Interviewer: What is the target?

Designer: MraZ, a bacterial transcriptional regulator, here from the FCB group.

Interviewer: The target sequence is MPDEIPQFIGEYEDVPVDPKGRLIVPLAIRKELPLGVNSFVVARWFDGCLAGFDPGVWHRVLQQLLALDGGQRQARQLRRSVAGGAMEAKIDRQGRLLIPRKLLDRANIMERATVSGAIDHVEIWNPARYVEYMNETDQRLEEIVETYGLR

The starting minibinder, of 66 residues, is VDEIDRQDDGGFSLAELATQYLALRYLYQNRIARTTDPALREFYERSLERAAARLRRRMERAARES

A model of the two together, with the target as the first chain:
Amino acid sequence: MPDEIPQFIGEYEDVPVDPKGRLIVPLAIRKELPLGVNSFVVARWFDGCLAGFDPGVWHRVLQQLLALDGGQRQARQLRRSVAGGAMEAKIDRQGRLLIPRKLLDRANIMERATVSGAIDHVEIWNPARYVEYMNETDQRLEEIVETYGLR
Amino acid sequence: VDEIDRQDDGGFSLAELATQYLALRYLYQNRIARTTDPALREFYERSLERAAARLRRRMERAARES
Repeated sequence: MPDEIPQFIGEYEDVPVDPKGRLIVPLAIRKELPLGVNSFVVARWFDGCLAGFDPGVWHRVLQQLLALDGGQRQARQLRRSVAGGAMEAKIDRQGRLLIPRKLLDRANIMERATVSGAIDHVEIWNPARYVEYMNETDQRLEEIVETYGLR
Repeated sequence: VDEIDRQDDGGFSLAELATQYLALRYLYQNRIARTTDPALREFYERSLERAAARLRRRMERAARES
């Protein structure tokens, strides 16, 4: 039976990021988190952005990992690696998500970010990178439509 | 050292690549469970195989450099 996953939609450009690494998560995105959940699990994601996951979703990701591998040495090494690849970032009462500056720097996010709902997760982008990514995606979509005869 | 760090896919560490793969695997498996369309299922399965191959290749490179 498929798990319930919050669905995040919307595209919000020019979201300010303060020097401590705080940015306001738009209400339309925050409201989709389960009741009582005030955080995202944040990781560096594909194409140079950061992904934010509902912590319940992340818990299920970890449970699948534990169920797939036994107590072998390789499983412990993989578990240690995954734990080091993501972190929980709190959302304060003003709706500001606190992301370590170091992580934002790795995604080239300085004073502004684009926050995008990607349905089963949230993405946080350097604004120029987001535009570049969207332009590449438009080109691929045109190729996909031509290749498969869609629309 | 900086040059070596830039040789992995987009500057990601092994931990970050592993995180990306496992999260993607969970999300796509959940999407597959929600669809009966065989073409869409195959698309997700192929995408997962590509991500797994990318992670495996990176793990092999890290082992050679250790």

Where does it sit?

Designer: Its first helix lies across the target's Arg44, Trp45, Phe46 and Phe53, on strands, and the helices carrying Trp58, Val61 and Val82. Loops with Ile5 and Asp120 lie alongside. All structures and outcomes here are computed, and none has been checked by experiment.

Interviewer: Each trial changes the best binder so far, the incumbent. True or false: Leu24→Tyr alters predicted binding very little.

Designer: False; it deteriorates sharply. Leu24, on the first helix, rests against the target's Trp45 and Phe46. Tyrosine may be too bulky there, though the model cannot place this variant reliably.

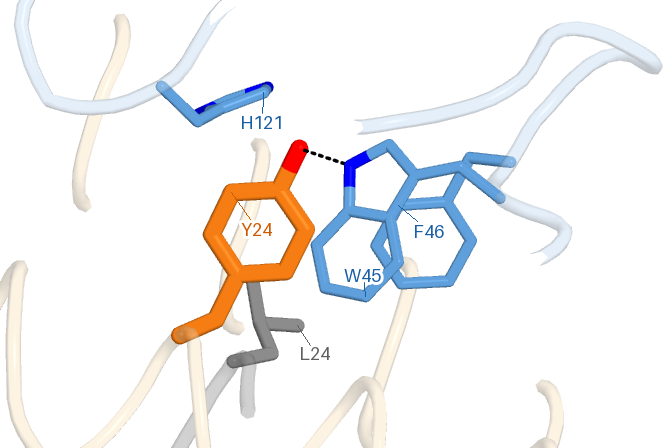
Leu24→Tyr near the target's Trp45, Phe46 and His121, with the old side chain gray, the new one orange and target residues blue. Here and below, any dashes link polar atoms that lie close in one sampled model; the text counts only contacts that most of the models share.

Interviewer: Suppose Leu24→Gln + Leu27→Ile were present. Would this be a poorer binder?

Designer: Yes, the prediction is poorer. Leu27, a turn along from Leu24, touches the target's Asp120. Polar glutamine may suit the aromatic rings badly, or branched isoleucine may fit awkwardly; the pose is uncertain and neither change is isolated.

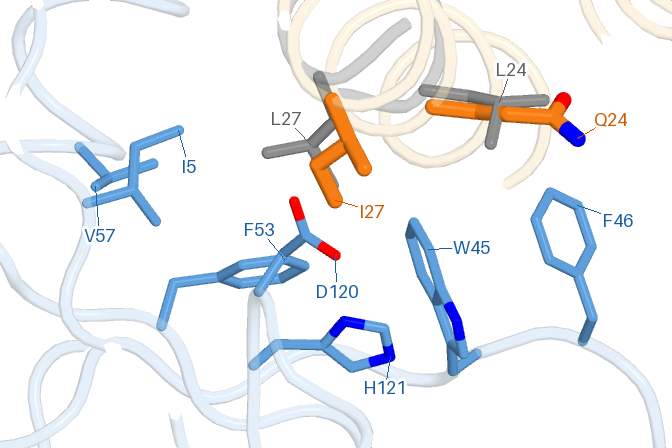
Leu24→Gln + Leu27→Ile, with the target's Trp45, Phe46, Phe53 and Asp120.

Interviewer: Would I regret ordering Leu27→Asn + Arg34→Trp?

Designer: Probably; predicted binding gets much worse. Leu27's nonpolar side chain is replaced, as is Arg34, which meets the target's Pro2 and hydrogen-bonds to Asp3's backbone. Without a dependable structure, I cannot apportion the damage.

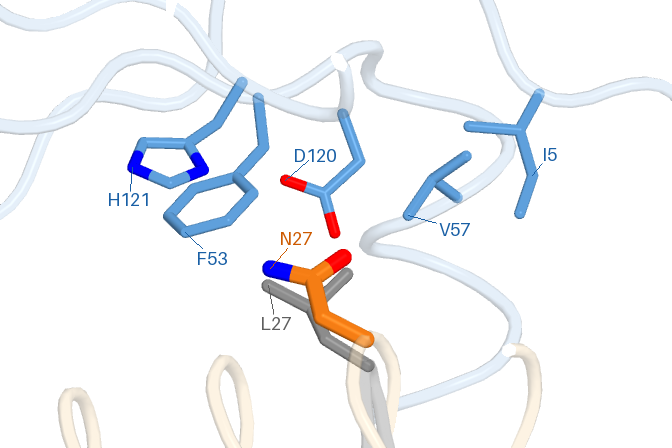
Leu27→Asn, with the target's Ile5, Phe53, Val57 and Asp120.

Interviewer: Explain what Ile4→Leu + Asn30→His does.

Designer: It enhances predicted binding and becomes the incumbent. Position 4, in a binder loop, has no lasting contact either way. His30, like asparagine, hydrogen-bonds to the target's Asp3 backbone and touches Ile5, while the binder's Arg34 loses its bond to Asp3. These contacts don't explain the gain.

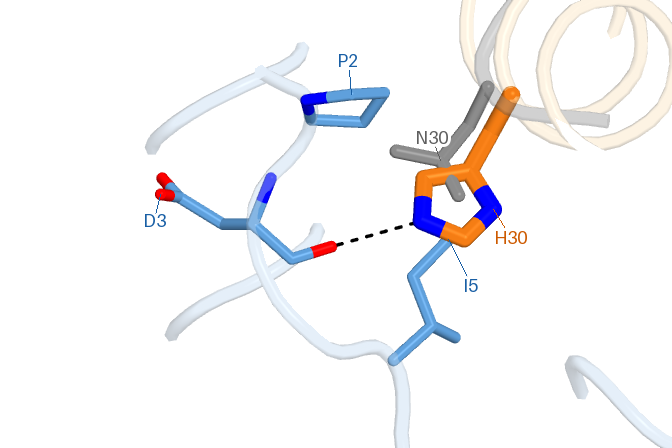
Asn30→His, with the target's Pro2, Asp3 and Ile5.

Interviewer: True or false: Leu4→Asp + Gln20→Val makes little difference.

Designer: False; modelled binding deteriorates greatly, leaving no trustworthy pose. Gln20, on the first helix, hydrogen-bonds to the target's Arg44 backbone and lies against Trp45 and Phe46. Valine cannot make that bond, a plausible cause, although the new loop charge could contribute.

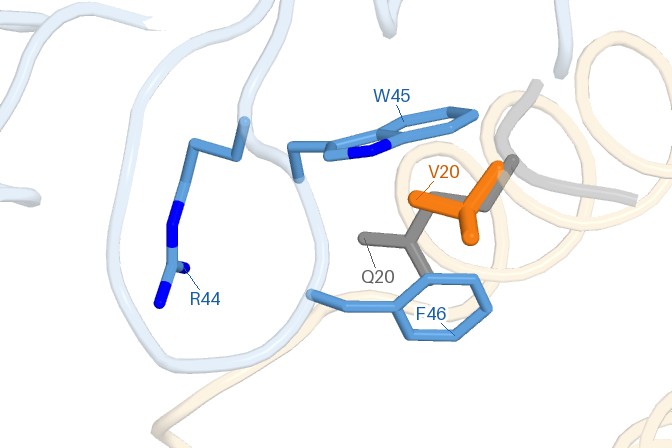
Gln20→Val, with the target's Arg44, Trp45 and Phe46.

Interviewer: With His30→Leu, would the binder be poorer?

Designer: Yes, it is predicted to be. Leucine touches the target's Asp3 but loses histidine's backbone hydrogen bond and Ile5 contact. The binder's Arg25 also loses a bond to the target's Gln64. A greasy side chain may suit this exposed edge poorly.

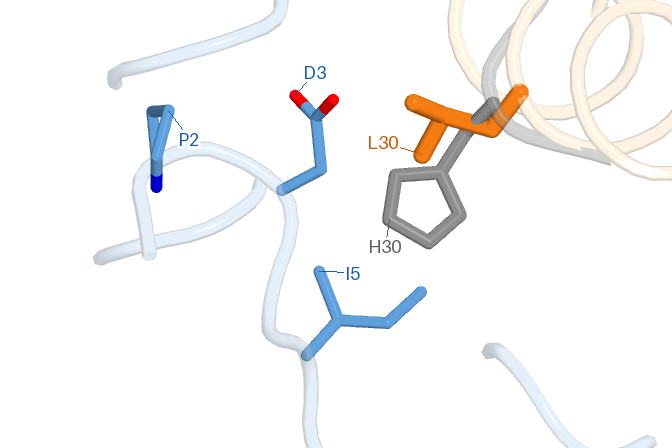
His30→Leu, with the target's Pro2, Asp3 and Ile5.

Interviewer: Is Arg34→Asn an order I'd regret?

Designer: Not really; predicted binding is about unchanged, so the incumbent stays. By now position 34, late in the first helix, holds no persistent contact with either side chain. The binder's Arg25 picks up the target's Leu68, without evident benefit.

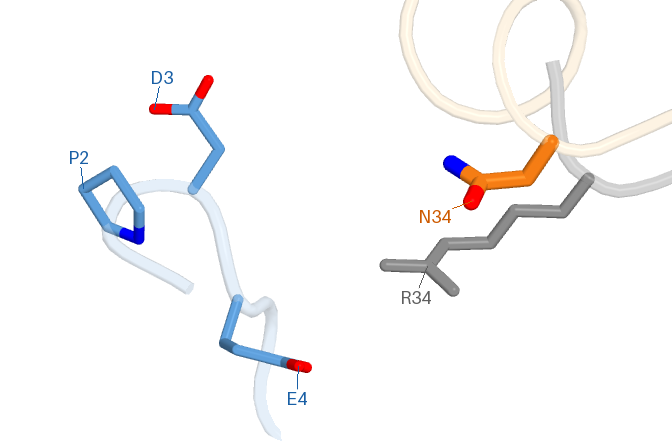
Arg34→Asn, with the target's Pro2, Asp3 and Glu4.

Interviewer: What does Ala23→Met do to binding?

Designer: It enhances it in the prediction, and we carry it forward. Alanine, midway along the first helix, touches the target's Trp45 and Phe53. Methionine keeps those and reaches Val57, Trp58 and Val61. Its flexible, nonpolar chain seems to fill a hydrophobic pocket, outweighing the loss of the binder's Arg25 bond to Gln64.

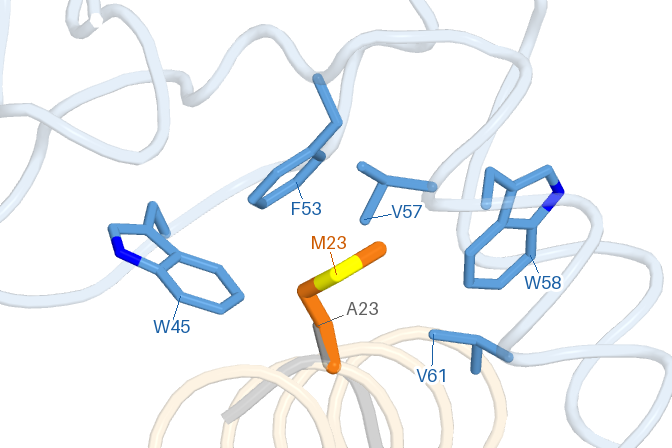
Ala23→Met, with the target's Trp45, Phe53, Val57, Trp58 and Val61.

Interviewer: True or false: Leu27→Arg hardly affects binding.

Designer: False; the prediction deteriorates badly. Leucine's neighbour is the target's Asp120, which might suggest a salt bridge, but no credible pose emerges with arginine. Perhaps the nearby nonpolar surface cannot accommodate a long, charged side chain.

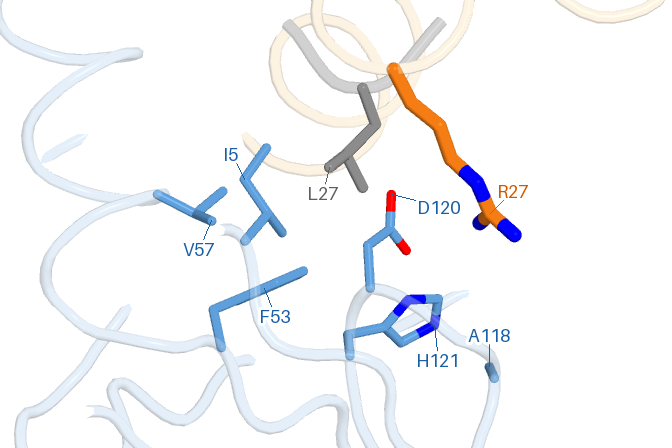
Leu27→Arg, with the target's Ile5, Phe53, Val57, Asp120 and His121.

Interviewer: Suppose we had His30→Ser. A poorer binder?

Designer: No, predicted to be about as good, and His30 stays. In this incumbent, histidine only touches the target's Ile5. Serine gives that up, suggesting the contact contributes little.

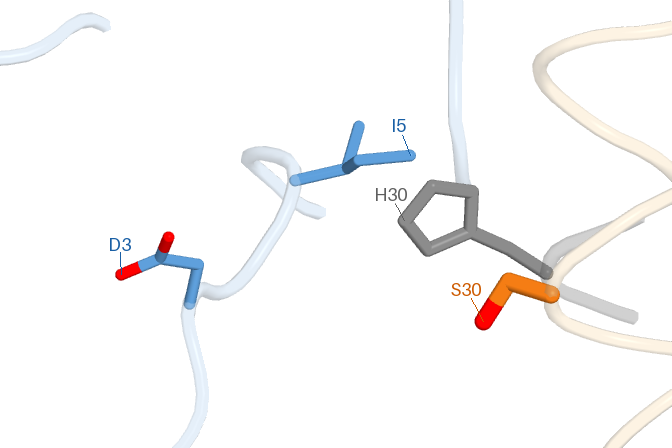
His30→Ser, with the target's Asp3 and Ile5.

Interviewer: Would Leu24→Ile be a regrettable order?

Designer: Not really; computed binding is essentially unchanged, and the change is not kept. Isoleucine matches leucine's size and hydrophobicity and meets the same target rings, Trp45 and Phe46.

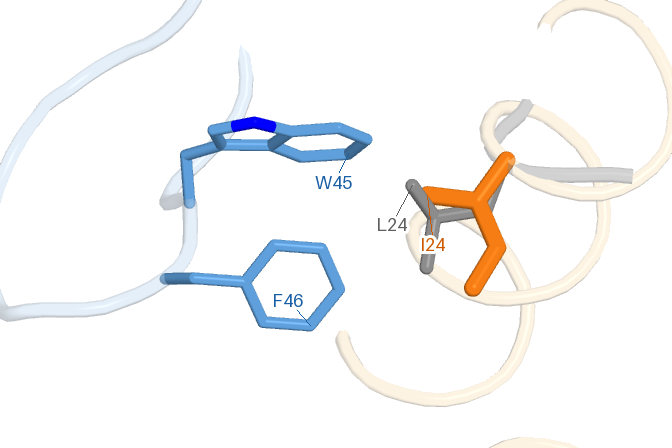
Leu24→Ile, with the target's Trp45 and Phe46.

Interviewer: Explain the effect of Ala15→Ile + Ser66→Arg.

Designer: It severely impairs predicted binding. Ala15, early in the first helix, sits against the target's Gly84; isoleucine meets Ser81 instead. The binder's Met59 loses the target's Gln74 and Gln77, while terminal position 66 stays uninvolved. Extra bulk at 15 may shift the binder, but that change is not tested alone.

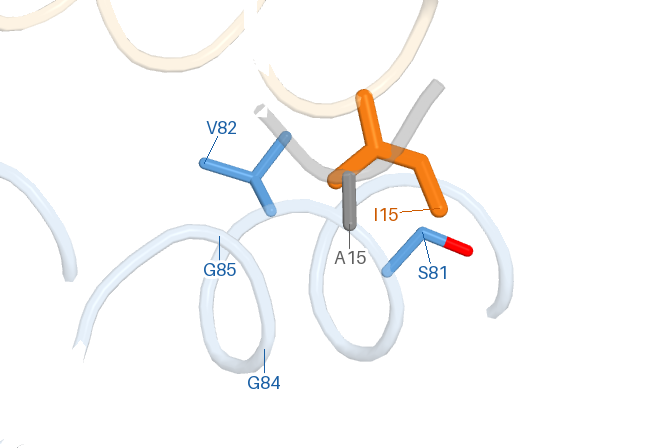
Ala15→Ile, with the target's Ser81, Val82, Gly84 and Gly85.

Interviewer: True or false: Gln20→Leu leaves binding much the same.

Designer: False; it deteriorates in the model. Leucine still lies against the target's Trp45 and Phe46 but cannot hydrogen-bond to Arg44's backbone. Together with the valine trial, this suggests glutamine's amide matters.

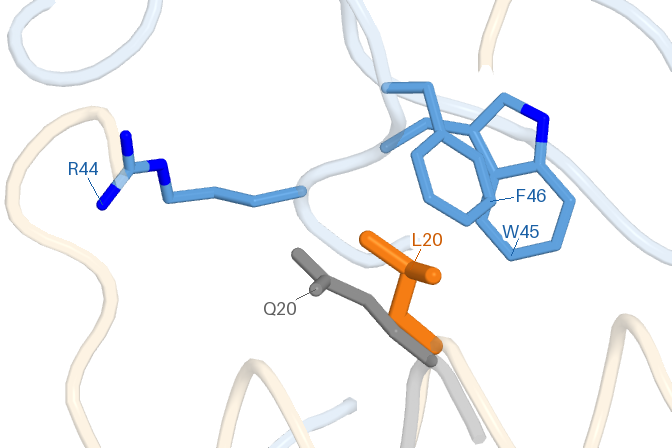
Gln20→Leu, with the target's Arg44, Trp45 and Phe46.

Interviewer: If Leu24→Ala were present, would binding be poorer?

Designer: No, predicted binding is better, making this the incumbent. Alanine gives up the target's Trp45 but keeps Phe46, and the binder's Leu27 now reaches Phe53. A smaller side chain may let the helix settle closer, which would also fit tyrosine's poor showing.

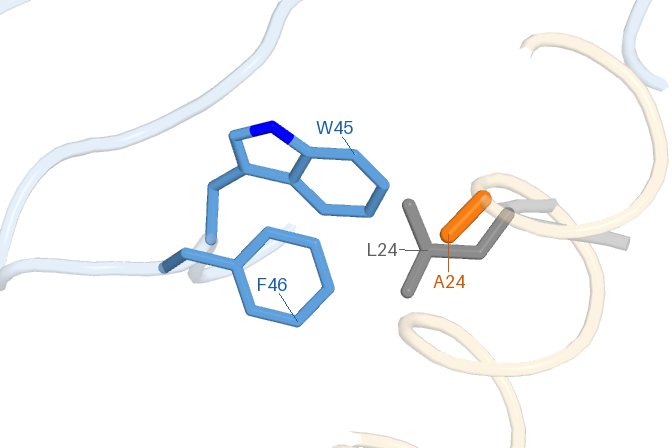
Leu24→Ala, with the target's Trp45 and Phe46.

Interviewer: Might I regret Leu27→Glu + His30→Leu?

Designer: Probably; expected binding gets worse. Glu27 hydrogen-bonds to the target's His121, but loses Phe53 and puts negative charge beside Asp120. Leu30 keeps the Ile5 contact. The binder's Val1 and Glu3 gain contacts, though Glu3 also nears the target's like-charged Glu123. Repulsion is plausible, but Leu30 already fared poorly alone.

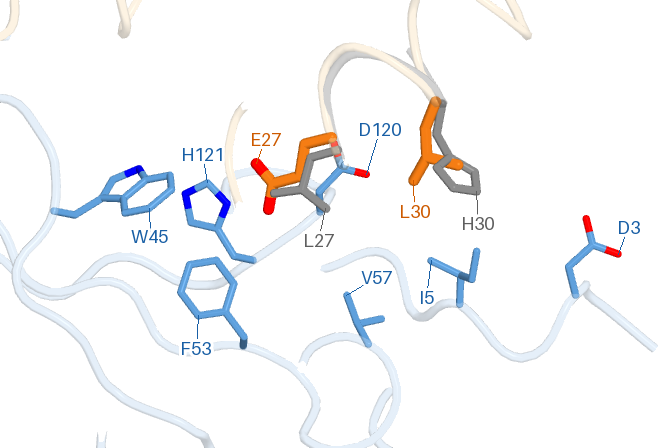
Leu27→Glu + His30→Leu, with the target's Ile5, Phe53, Asp120 and His121.

Interviewer: What does Glu42→Arg + Ala51→Val do?

Designer: It enhances predicted binding and is kept. Both lie on the second helix. Glu42 grazes the target's Tyr148, whereas arginine makes no lasting contact. Val51, like alanine, meets Phe46 and may cover it better, but neither change is isolated. The binder's Leu22 and Leu27 lose the target's Leu78 and Phe53 respectively, so the contacts explain little.

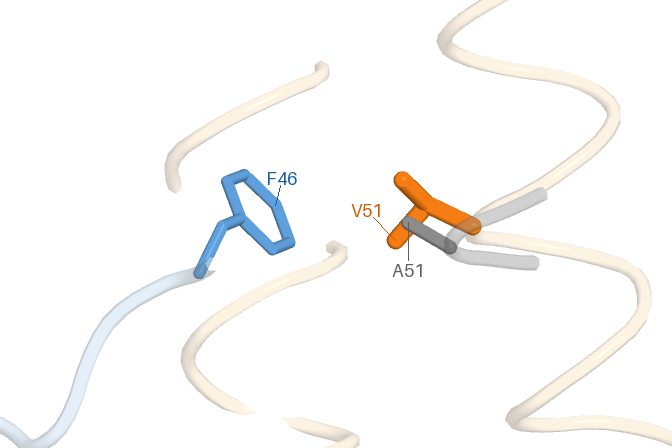
Ala51→Val, with the target's Phe46.

Interviewer: Which design is best overall?

Designer: That one, carrying Ile4→Leu + Ala23→Met + Leu24→Ala + Asn30→His + Glu42→Arg + Ala51→Val. It is predicted to bind far better than the start, with a confidently modelled interface.

Its sequence is VDELDRQDDGGFSLAELATQYLMARYLYQHRIARTTDPALRRFYERSLERVAARLRRRMERAARES

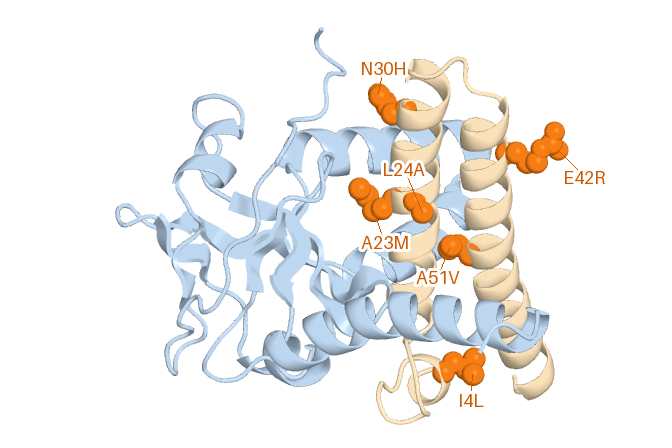
The final complex, target pale blue and binder pale orange, with side chains that differ from the start as orange spheres.

Interviewer: What does this target want from a binder?

Designer: The predictions favor a helix with a long, nonpolar Met23 reaching into the pocket around the target's Trp45, Phe53, Trp58 and Val61. Beside it they favor small Ala24, Gln20 for its hydrogen bond to Arg44's backbone, and Leu27. More tentatively, they favor keeping position 15 small and having valine at 51 against Phe46.

Other interface positions are never varied. The binder's Glu16 forms salt bridges with Arg44 and Arg106, and its Arg31 with Asp120. Thr19 hydrogen-bonds to Val82's backbone, Phe12 and Leu22 supply nonpolar contact, and Tyr26 lies against the Val57 to Gln64 stretch.

Binder position 34 appears tolerant, and 30 accepts histidine or serine. The predictions argue against tyrosine at 24, nonpolar replacements at 20, leucine at 30, and charge at 27, even a charge opposite to the target's neighbouring Asp120.